Engineer: The site has a tryptophan among its helices, with leucines and a tyrosine nearby. The target is a DUF6378 domain-containing protein from Desulfovibrio, possibly a single domain of it.

Target sequence: MNGTILNEALNLINAQRQDEYGPPSASFGRIAAMWGAYLGQPISCRDVACLMALLKLAREAHAHKEDNLVDAAGYIGLAGDLAACEVAQ

Starting minibinder, 67 residues: MSEETIKELEELFKEAVETDSERKAMIIMAKMLKVVMESGDAGSIRETIRALARLFPELRREWRRKS

In silico complex, binder last:
């Protein structure tokens, strides 16, 4: 029995946001900071999330795994949320 | 972009799509961005991202051909 991809992605995003040791945006902020330091130029959390979604779609195009689509949808959802946070004052 | 750079990207792409570790996949994706950035004249991260994204269909095609 499979749930919908969007419902599973939403559950993953919401579980991450309920982490008592830090919000999900803080975790992705650390990842984006690491990428920025490595690359020598700042990179946004949205760009990191979009690139990871792109990778998951490429993996799915080769061989279907439900995790690929759930993960891609999750990263797209985070990209939307994170872009709004970065623009807000 | 040189043949050596493209071959490096192909190897990194294969590693990224085959790994079970999300942490490794993120590290490899950052490495791919670095390789593209160092290979081009583009001075902005935005252009580097676009260049990598445009390469993904070709990298996927080579991965499928070899797999």
């Amino acid at each position: 029995m499979n749930g919908t991809i969007l419902n599973e992605a939403l559950n993953l995003i919401n579980a991450q946001r309920q982490d008592e040791y830090g919000p999900p945006s803080a975790s992705f902020g650390r990842i984006a900071a690491m990428w920025g330091a490595y690359l020598g130029q700042p990179i946004s959390c949205r760009d990191v999330a979009c690139l990871m979604a792109l990778l998951k779609l490429a993996r799915e195009a080769h061989a279907h795994k439900e995790d690929n689509l759930v993960d891609a949808a999750g990263y797209i959802g985070l990209a939307g949320d994170l872009a709004a946070c970065e623009v807000a004052q | 972009m040189s043949e050596e750079t493209i071959k490096e990207l192909e190897e990194l792409f294969k590693e990224a799509v085959e790994t079970d570790s999300e942490r490794k996949a993120m590290i490899i994706m950052a490495k791919m961005l670095k390789v593209v950035m160092e290979s081009g004249d583009a001075g902005s991260i935005r252009e580097t991202i676009r260049a990598l994204a445009r390469l993904f269909p070709e990298l996927r095609r080579e991965w499928r051909r070899k797999s």

How do they meet?

Analyst: That tryptophan is target W35. The binder's second helix lies across it and target Y38 and L39. The first helix meets target L55, A58 and R59, while the third runs from target Q41 to H62. Every structure here, and every gain, loss or lack of change, is a computational estimate rather than a measurement. Each trial makes replacements in the template, the best binder so far.

Engineer: What does V17I+R64I do?

Analyst: Predicted affinity increases, and this becomes the template. In the first helix, binder I17 keeps valine's backbone hydrogen bond to target R59 and adds packing against target L55, A58 and R59. Binder position 64 only grazes target H62, before and after. Isoleucine's extra carbon plausibly improves the fit, though neither replacement is tested alone.

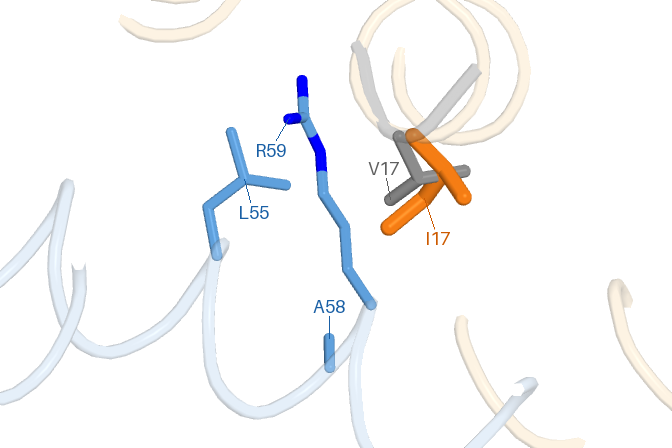
V17I beside target L55, A58 and R59, with the old side chain gray, the new one orange and target residues blue. In every panel, a dashed line is a polar contact in that particular model; the discussion ignores those that don't recur across predictions.

Engineer: And R46K+F56A?

Analyst: Predicted affinity decreases sharply, and the model cannot place the binder reliably. In the template's third helix, R46 forms a salt bridge with target D47, and F56 covers target L54, L55 and A58. Lysine keeps the charge with different geometry, while alanine gives up the whole ring. Either could be responsible.

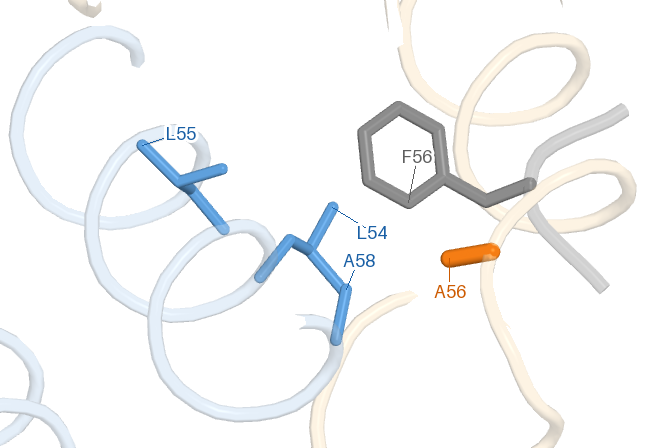
F56A with target L54, L55 and A58.

Engineer: How about F13Y+E22Y?

Analyst: The pair is predicted to be very damaging, leaving no dependable structure. Binder F13 rests on target A58, where an added hydroxyl might lack a partner. Binder E22, in the second helix, makes a salt bridge to target K56 and a hydrogen bond to target Y75. Tyrosine cannot supply that negative charge, but the two effects are inseparable here.

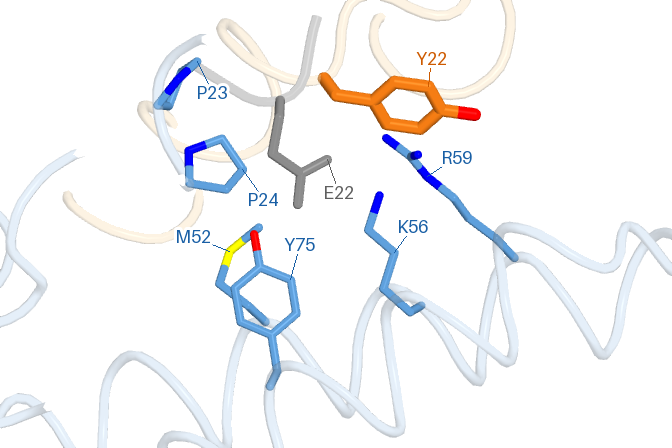
E22Y laid onto the template's pose, near target K56, R59 and Y75.

Engineer: What happens with A30V?

Analyst: This variant is far less likely to bind, by the model, and its position on the target is uncertain. Binder A30 sits against target W35 and Y38. Valine branches close to the backbone and favors helices less than alanine, so I infer a poor fit against those rings.

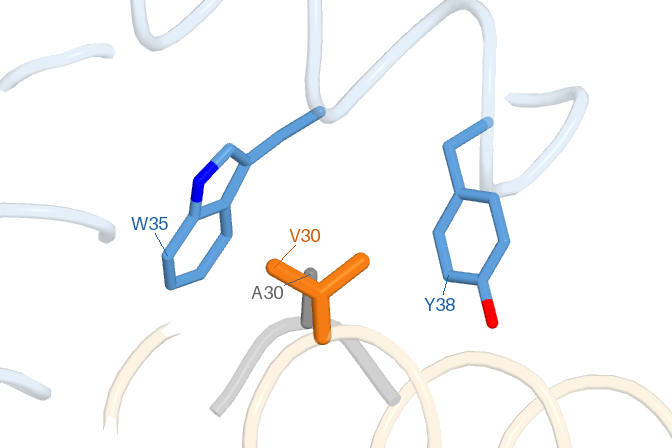
A30V laid onto the template's pose, with target W35 and Y38.

Engineer: And S44T+F56L?

Analyst: Predicted affinity decreases greatly, with no convincing arrangement of the complex. Binder S44, in a loop, only brushes target Q41. At binder position 56, leucine stays hydrophobic but offers target L54, L55 and A58 less surface. Both variants lacking that phenylalanine fare badly, which suggests the ring matters, though each carries another replacement.

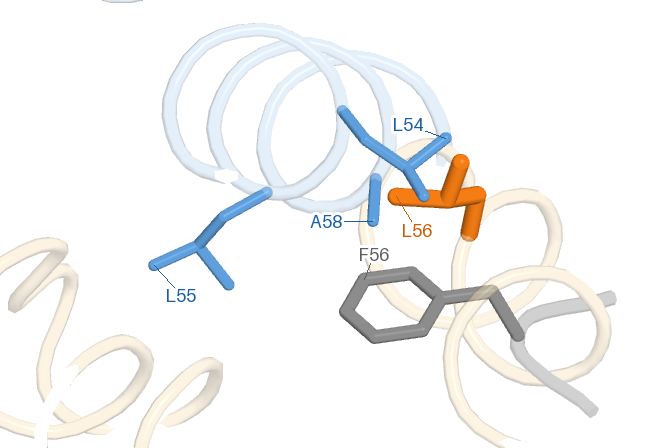
F56L laid onto the template's pose, with target L54, L55 and A58.

Engineer: What about K34W?

Analyst: It is predicted to be strongly damaging, and no reliable docking emerges. Binder K34 lies along target Y38 and hydrogen-bonds to its backbone. Lysine combines a flexible carbon chain with a polar tip, and a rigid, bulky tryptophan probably cannot do both jobs there.

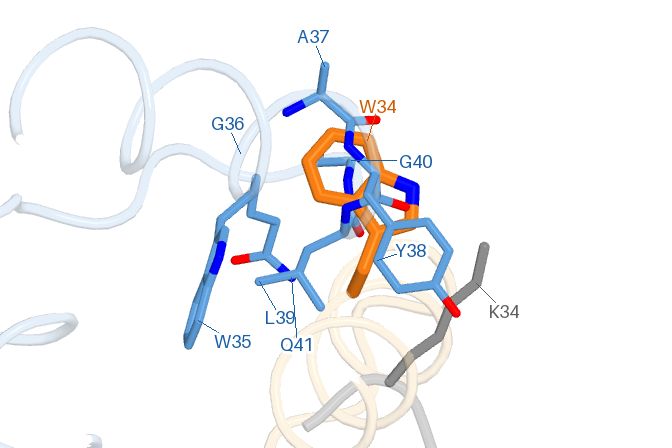
K34W laid onto the template's pose, near target W35, Y38 and L39.

Engineer: How does I45M+R60M fare?

Analyst: By the model, it is more likely to bind, so both replacements join the template. Binder M45 keeps isoleucine's packing on target Q41 and I43 and the backbone hydrogen bond to Q41, while also reaching target L39. Binder M60 rests on target A58, whereas arginine touched target A61. Binder I17 loses contact with target L55. Flexible, nonpolar methionines may suit both patches, but the credit belongs to the pair.

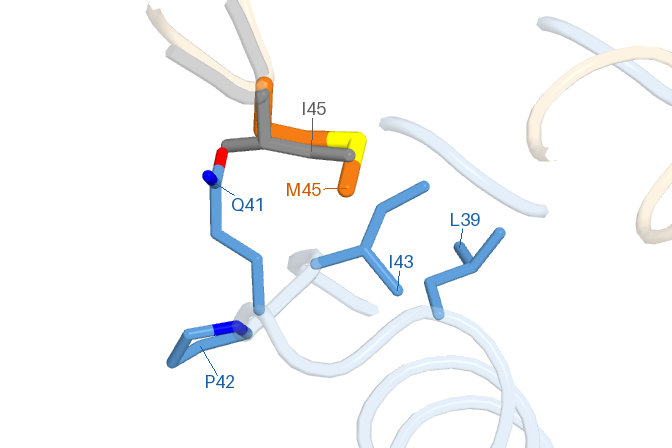
I45M with target L39, Q41, P42 and I43.

Engineer: And E22A+I49L?

Analyst: Predicted affinity decreases steeply, and the binding mode is unresolved. Alanine removes binder E22's links to target K56 and Y75, along with a possibly unfavorable approach to the like-charged target D71. Binder I49 fits against target I43, D47 and L51, where leucine's different branching might sit poorly. Either replacement could explain the loss.

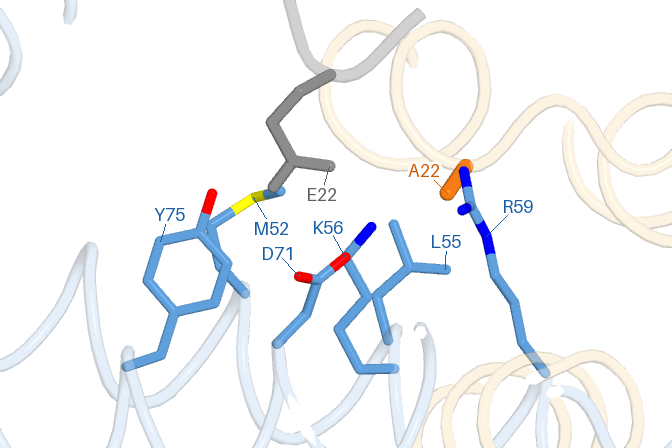
E22A laid onto the template's pose, near target K56, D71 and Y75.

Engineer: What does A30V do in the current template?

Analyst: It is again predicted to be highly damaging. This time there is a modelled complex, with binder V30 still against target W35 and Y38. However, binder A16 and T19 lose their backbone hydrogen bonds to target R59, and A16 leaves target L55. New contacts, including a salt bridge from binder D20 to target R59, do not compensate. The extra bulk may shift the binder, disturbing distant contacts.

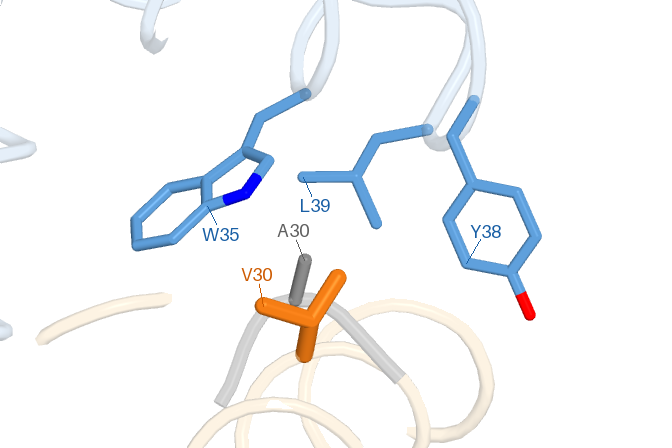
A30V with target W35, Y38 and L39.

Engineer: How about F13M+M45S?

Analyst: The model makes binding much less likely. Binder M13 only skims target L55 and A58, whereas phenylalanine packed against A58. Binder S45 keeps the contacts with target Q41 and adds a hydrogen bond to the backbone of target P42, but no longer reaches target L39 or I43. Binder M29 also loses contact with target M52. The new bond apparently cannot repay the lost hydrophobic packing.

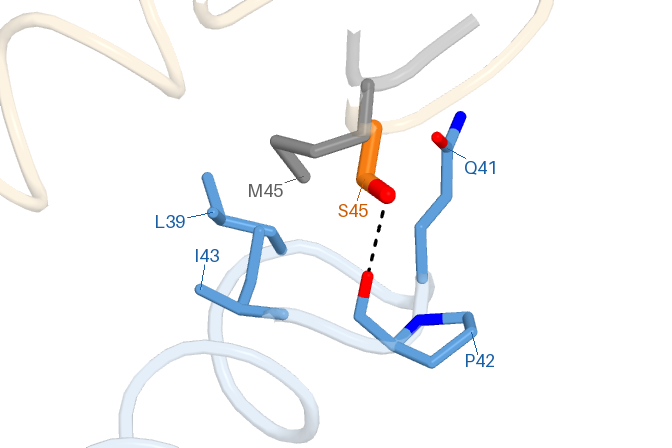
M45S with target L39, Q41, P42 and I43.

Engineer: And S44K?

Analyst: There is a large decrease in predicted affinity, and the binder's placement becomes unreliable. Binder S44 has only glancing contact with target Q41, so the contacts don't explain this. Serine might help shape the loop leading into the third helix.

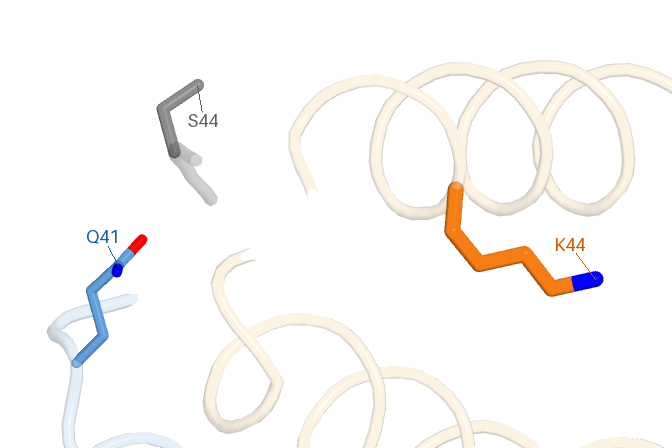
S44K laid onto the template's pose, beside target Q41.

Engineer: What about K24G+M26Q?

Analyst: The pair is predicted to be tolerated, with about the same outcome, so the template stays. Binder position 24 has no lasting target contact with either residue. Binder Q26 preserves methionine's packing on target I31 and M52, and trades packing on target Y75 for a hydrogen bond to it. Glutamine's similar length and polar tip seem to suit this spot.

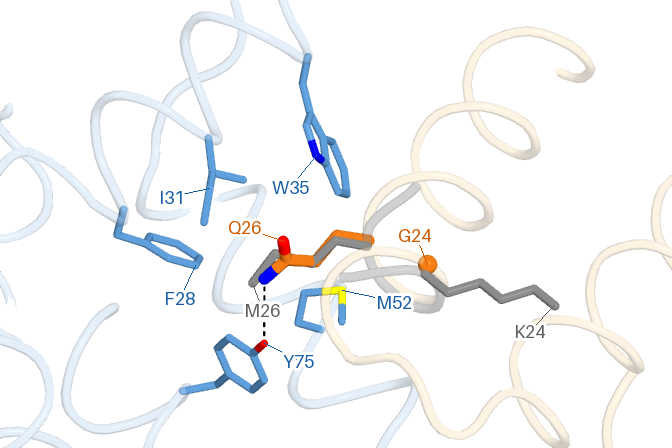
M26Q and K24G, with target F28, I31, W35, M52 and Y75.

Engineer: And A30F+M45F?

Analyst: Binding is far less likely, by the model, which settles on no trustworthy complex. A ring at binder position 30 would probably crowd target W35 and Y38, consistent with the valine results. Phenylalanine at binder position 45 may also follow target L39, Q41 and I43 less easily than methionine. Their separate effects are unknown.

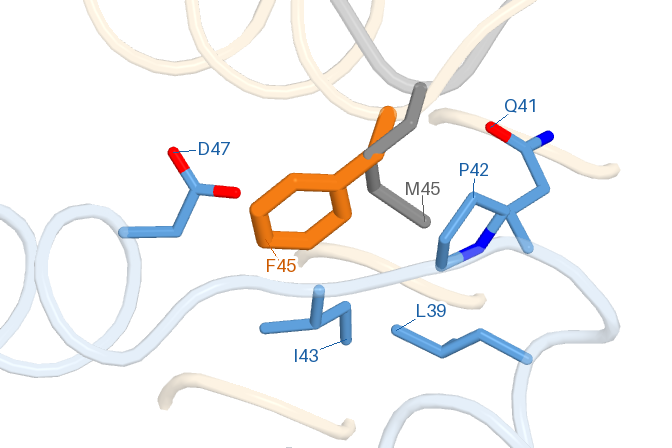
M45F laid onto the template's pose, near target L39, Q41 and I43.

Engineer: What follows from I17H+R46Y?

Analyst: Predicted affinity decreases. Binder H17 packs against target L55, A58 and R59, but the backbone hydrogen bonds from binder positions 17 and 19 to R59 disappear. Binder Y46 gives up the salt bridge to target D47 and finds no stable partner. Those lost polar links could account for the decline, without showing which replacement costs more.

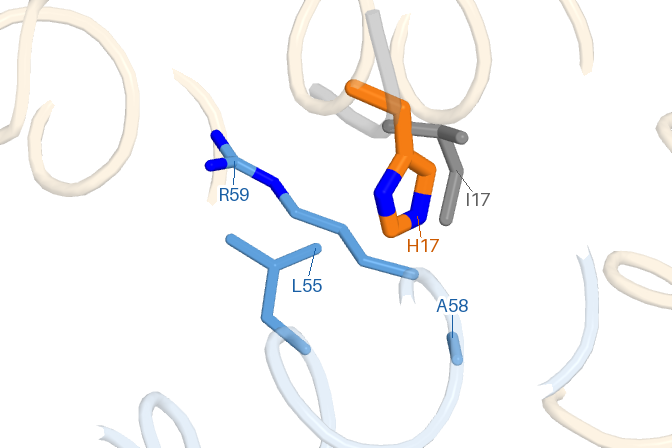
I17H with target L55, A58 and R59.

Engineer: How about I6L+A30V?

Analyst: This is predicted to be severely damaging. Binder position 6 stays clear of the target. Binder V30 touches target L39 as well as W35 and Y38, but binder A16 loses its packing on target L55, and binder E22 its packing on target Y75. Since A30V alone is comparably damaging, it is the likely cause.

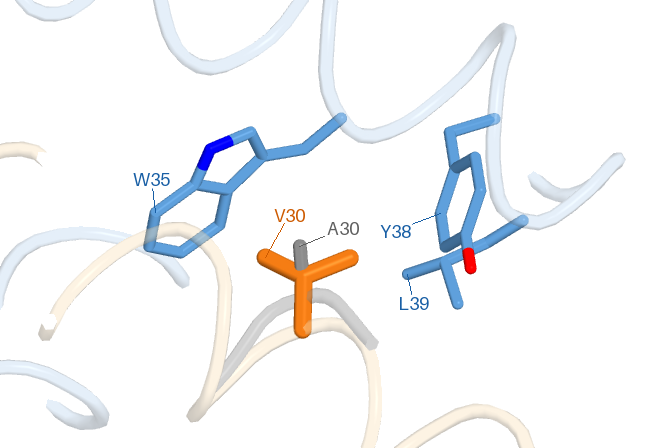
A30V with target W35, Y38 and L39.

Engineer: And W63L?

Analyst: It is predicted to be advantageous, and is carried into the template. Near the end of the binder's third helix, leucine packs against target H62 just as tryptophan did. The contacts don't explain the gain, though a smaller, helix-friendly side chain may be easier to accommodate.

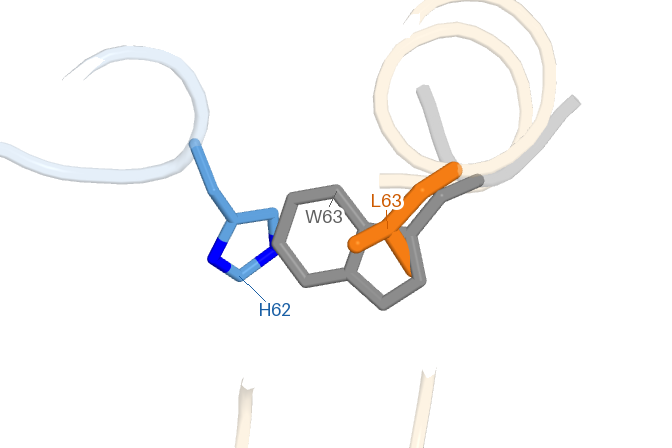
W63L beside target H62.

Engineer: What does E18R do?

Analyst: Predicted affinity decreases drastically, and the model finds no secure placement. Binder E18, in the first helix, has no persistent target contact, so no lost bond accounts for this. Reversing its charge might be unfavorable with target R59 in the neighborhood, but that is conjecture.

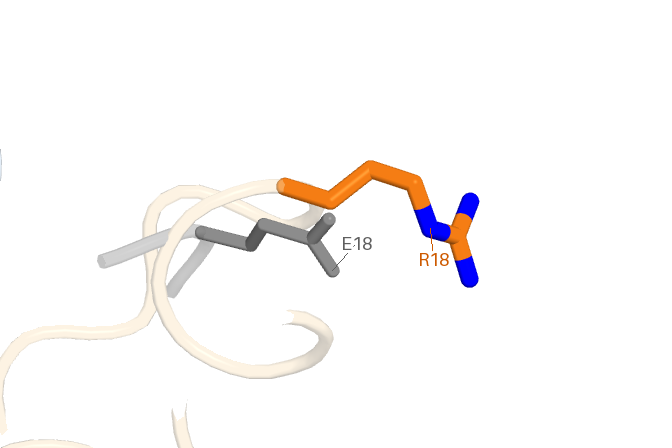
E18R, with no target residue close enough to be drawn.

Engineer: And E15K?

Analyst: It too is far less likely to bind, by the model, with no well-defined complex. Binder E15 also lacks a regular target partner, leaving the result unexplained by contacts. This charge reversal on the same helix could disturb overall electrostatics or the binder's own fold.

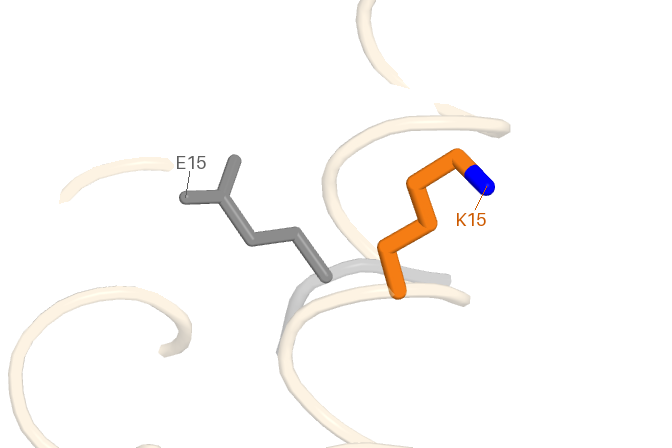
E15K, with no target residue close enough to be drawn.

Engineer: Which design comes out best overall?

Analyst: The one carrying V17I+I45M+R60M+W63L+R64I. Its predicted affinity increases greatly over the start, and its modelled interface is confident.

Final sequence: MSEETIKELEELFKEAIETDSERKAMIIMAKMLKVVMESGDAGSMRETIRALARLFPELMRELIRKS

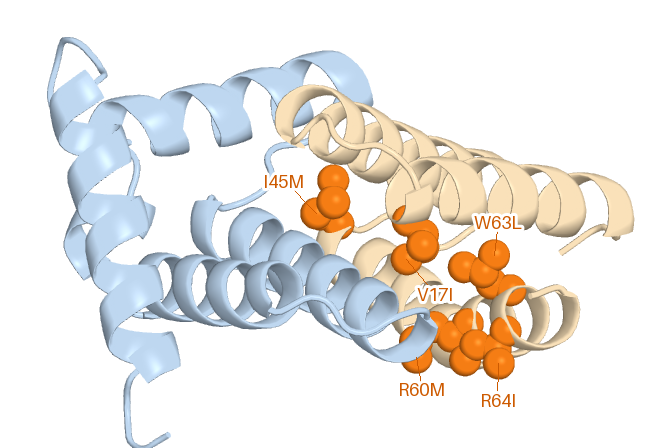
The whole final complex, with the target pale blue, the binder pale orange and side chains that differ from the start as orange spheres.

Engineer: What does this target want from a binder?

Analyst: The predictions favor a close hydrophobic fit around target W35, Y38 and L39. Binder M29, L33 and M37 line that surface, although they go untested. Binder position 30 favors small alanine, and position 34 a lysine that reaches the backbone of target Y38. Binder M45 and I49 extend the packing to target I43. Around target A58, the favored design has binder F13, I17, F56 and M60, with L63 preferred to tryptophan against target H62.

The predictions also favor keeping the polar anchors: binder E22 with target K56 and Y75, binder R46 with target D47, and the backbone bonds to target R59. Evidence for these, and for most of the hydrophobic positions, comes from paired replacements. Binder position 26 appears to accept methionine or glutamine. The changes to avoid, by the model, are added bulk at binder position 30, tryptophan at 34, and the positive charges introduced by E15K, E18R and S44K, even though those three positions have little or no contact with the target.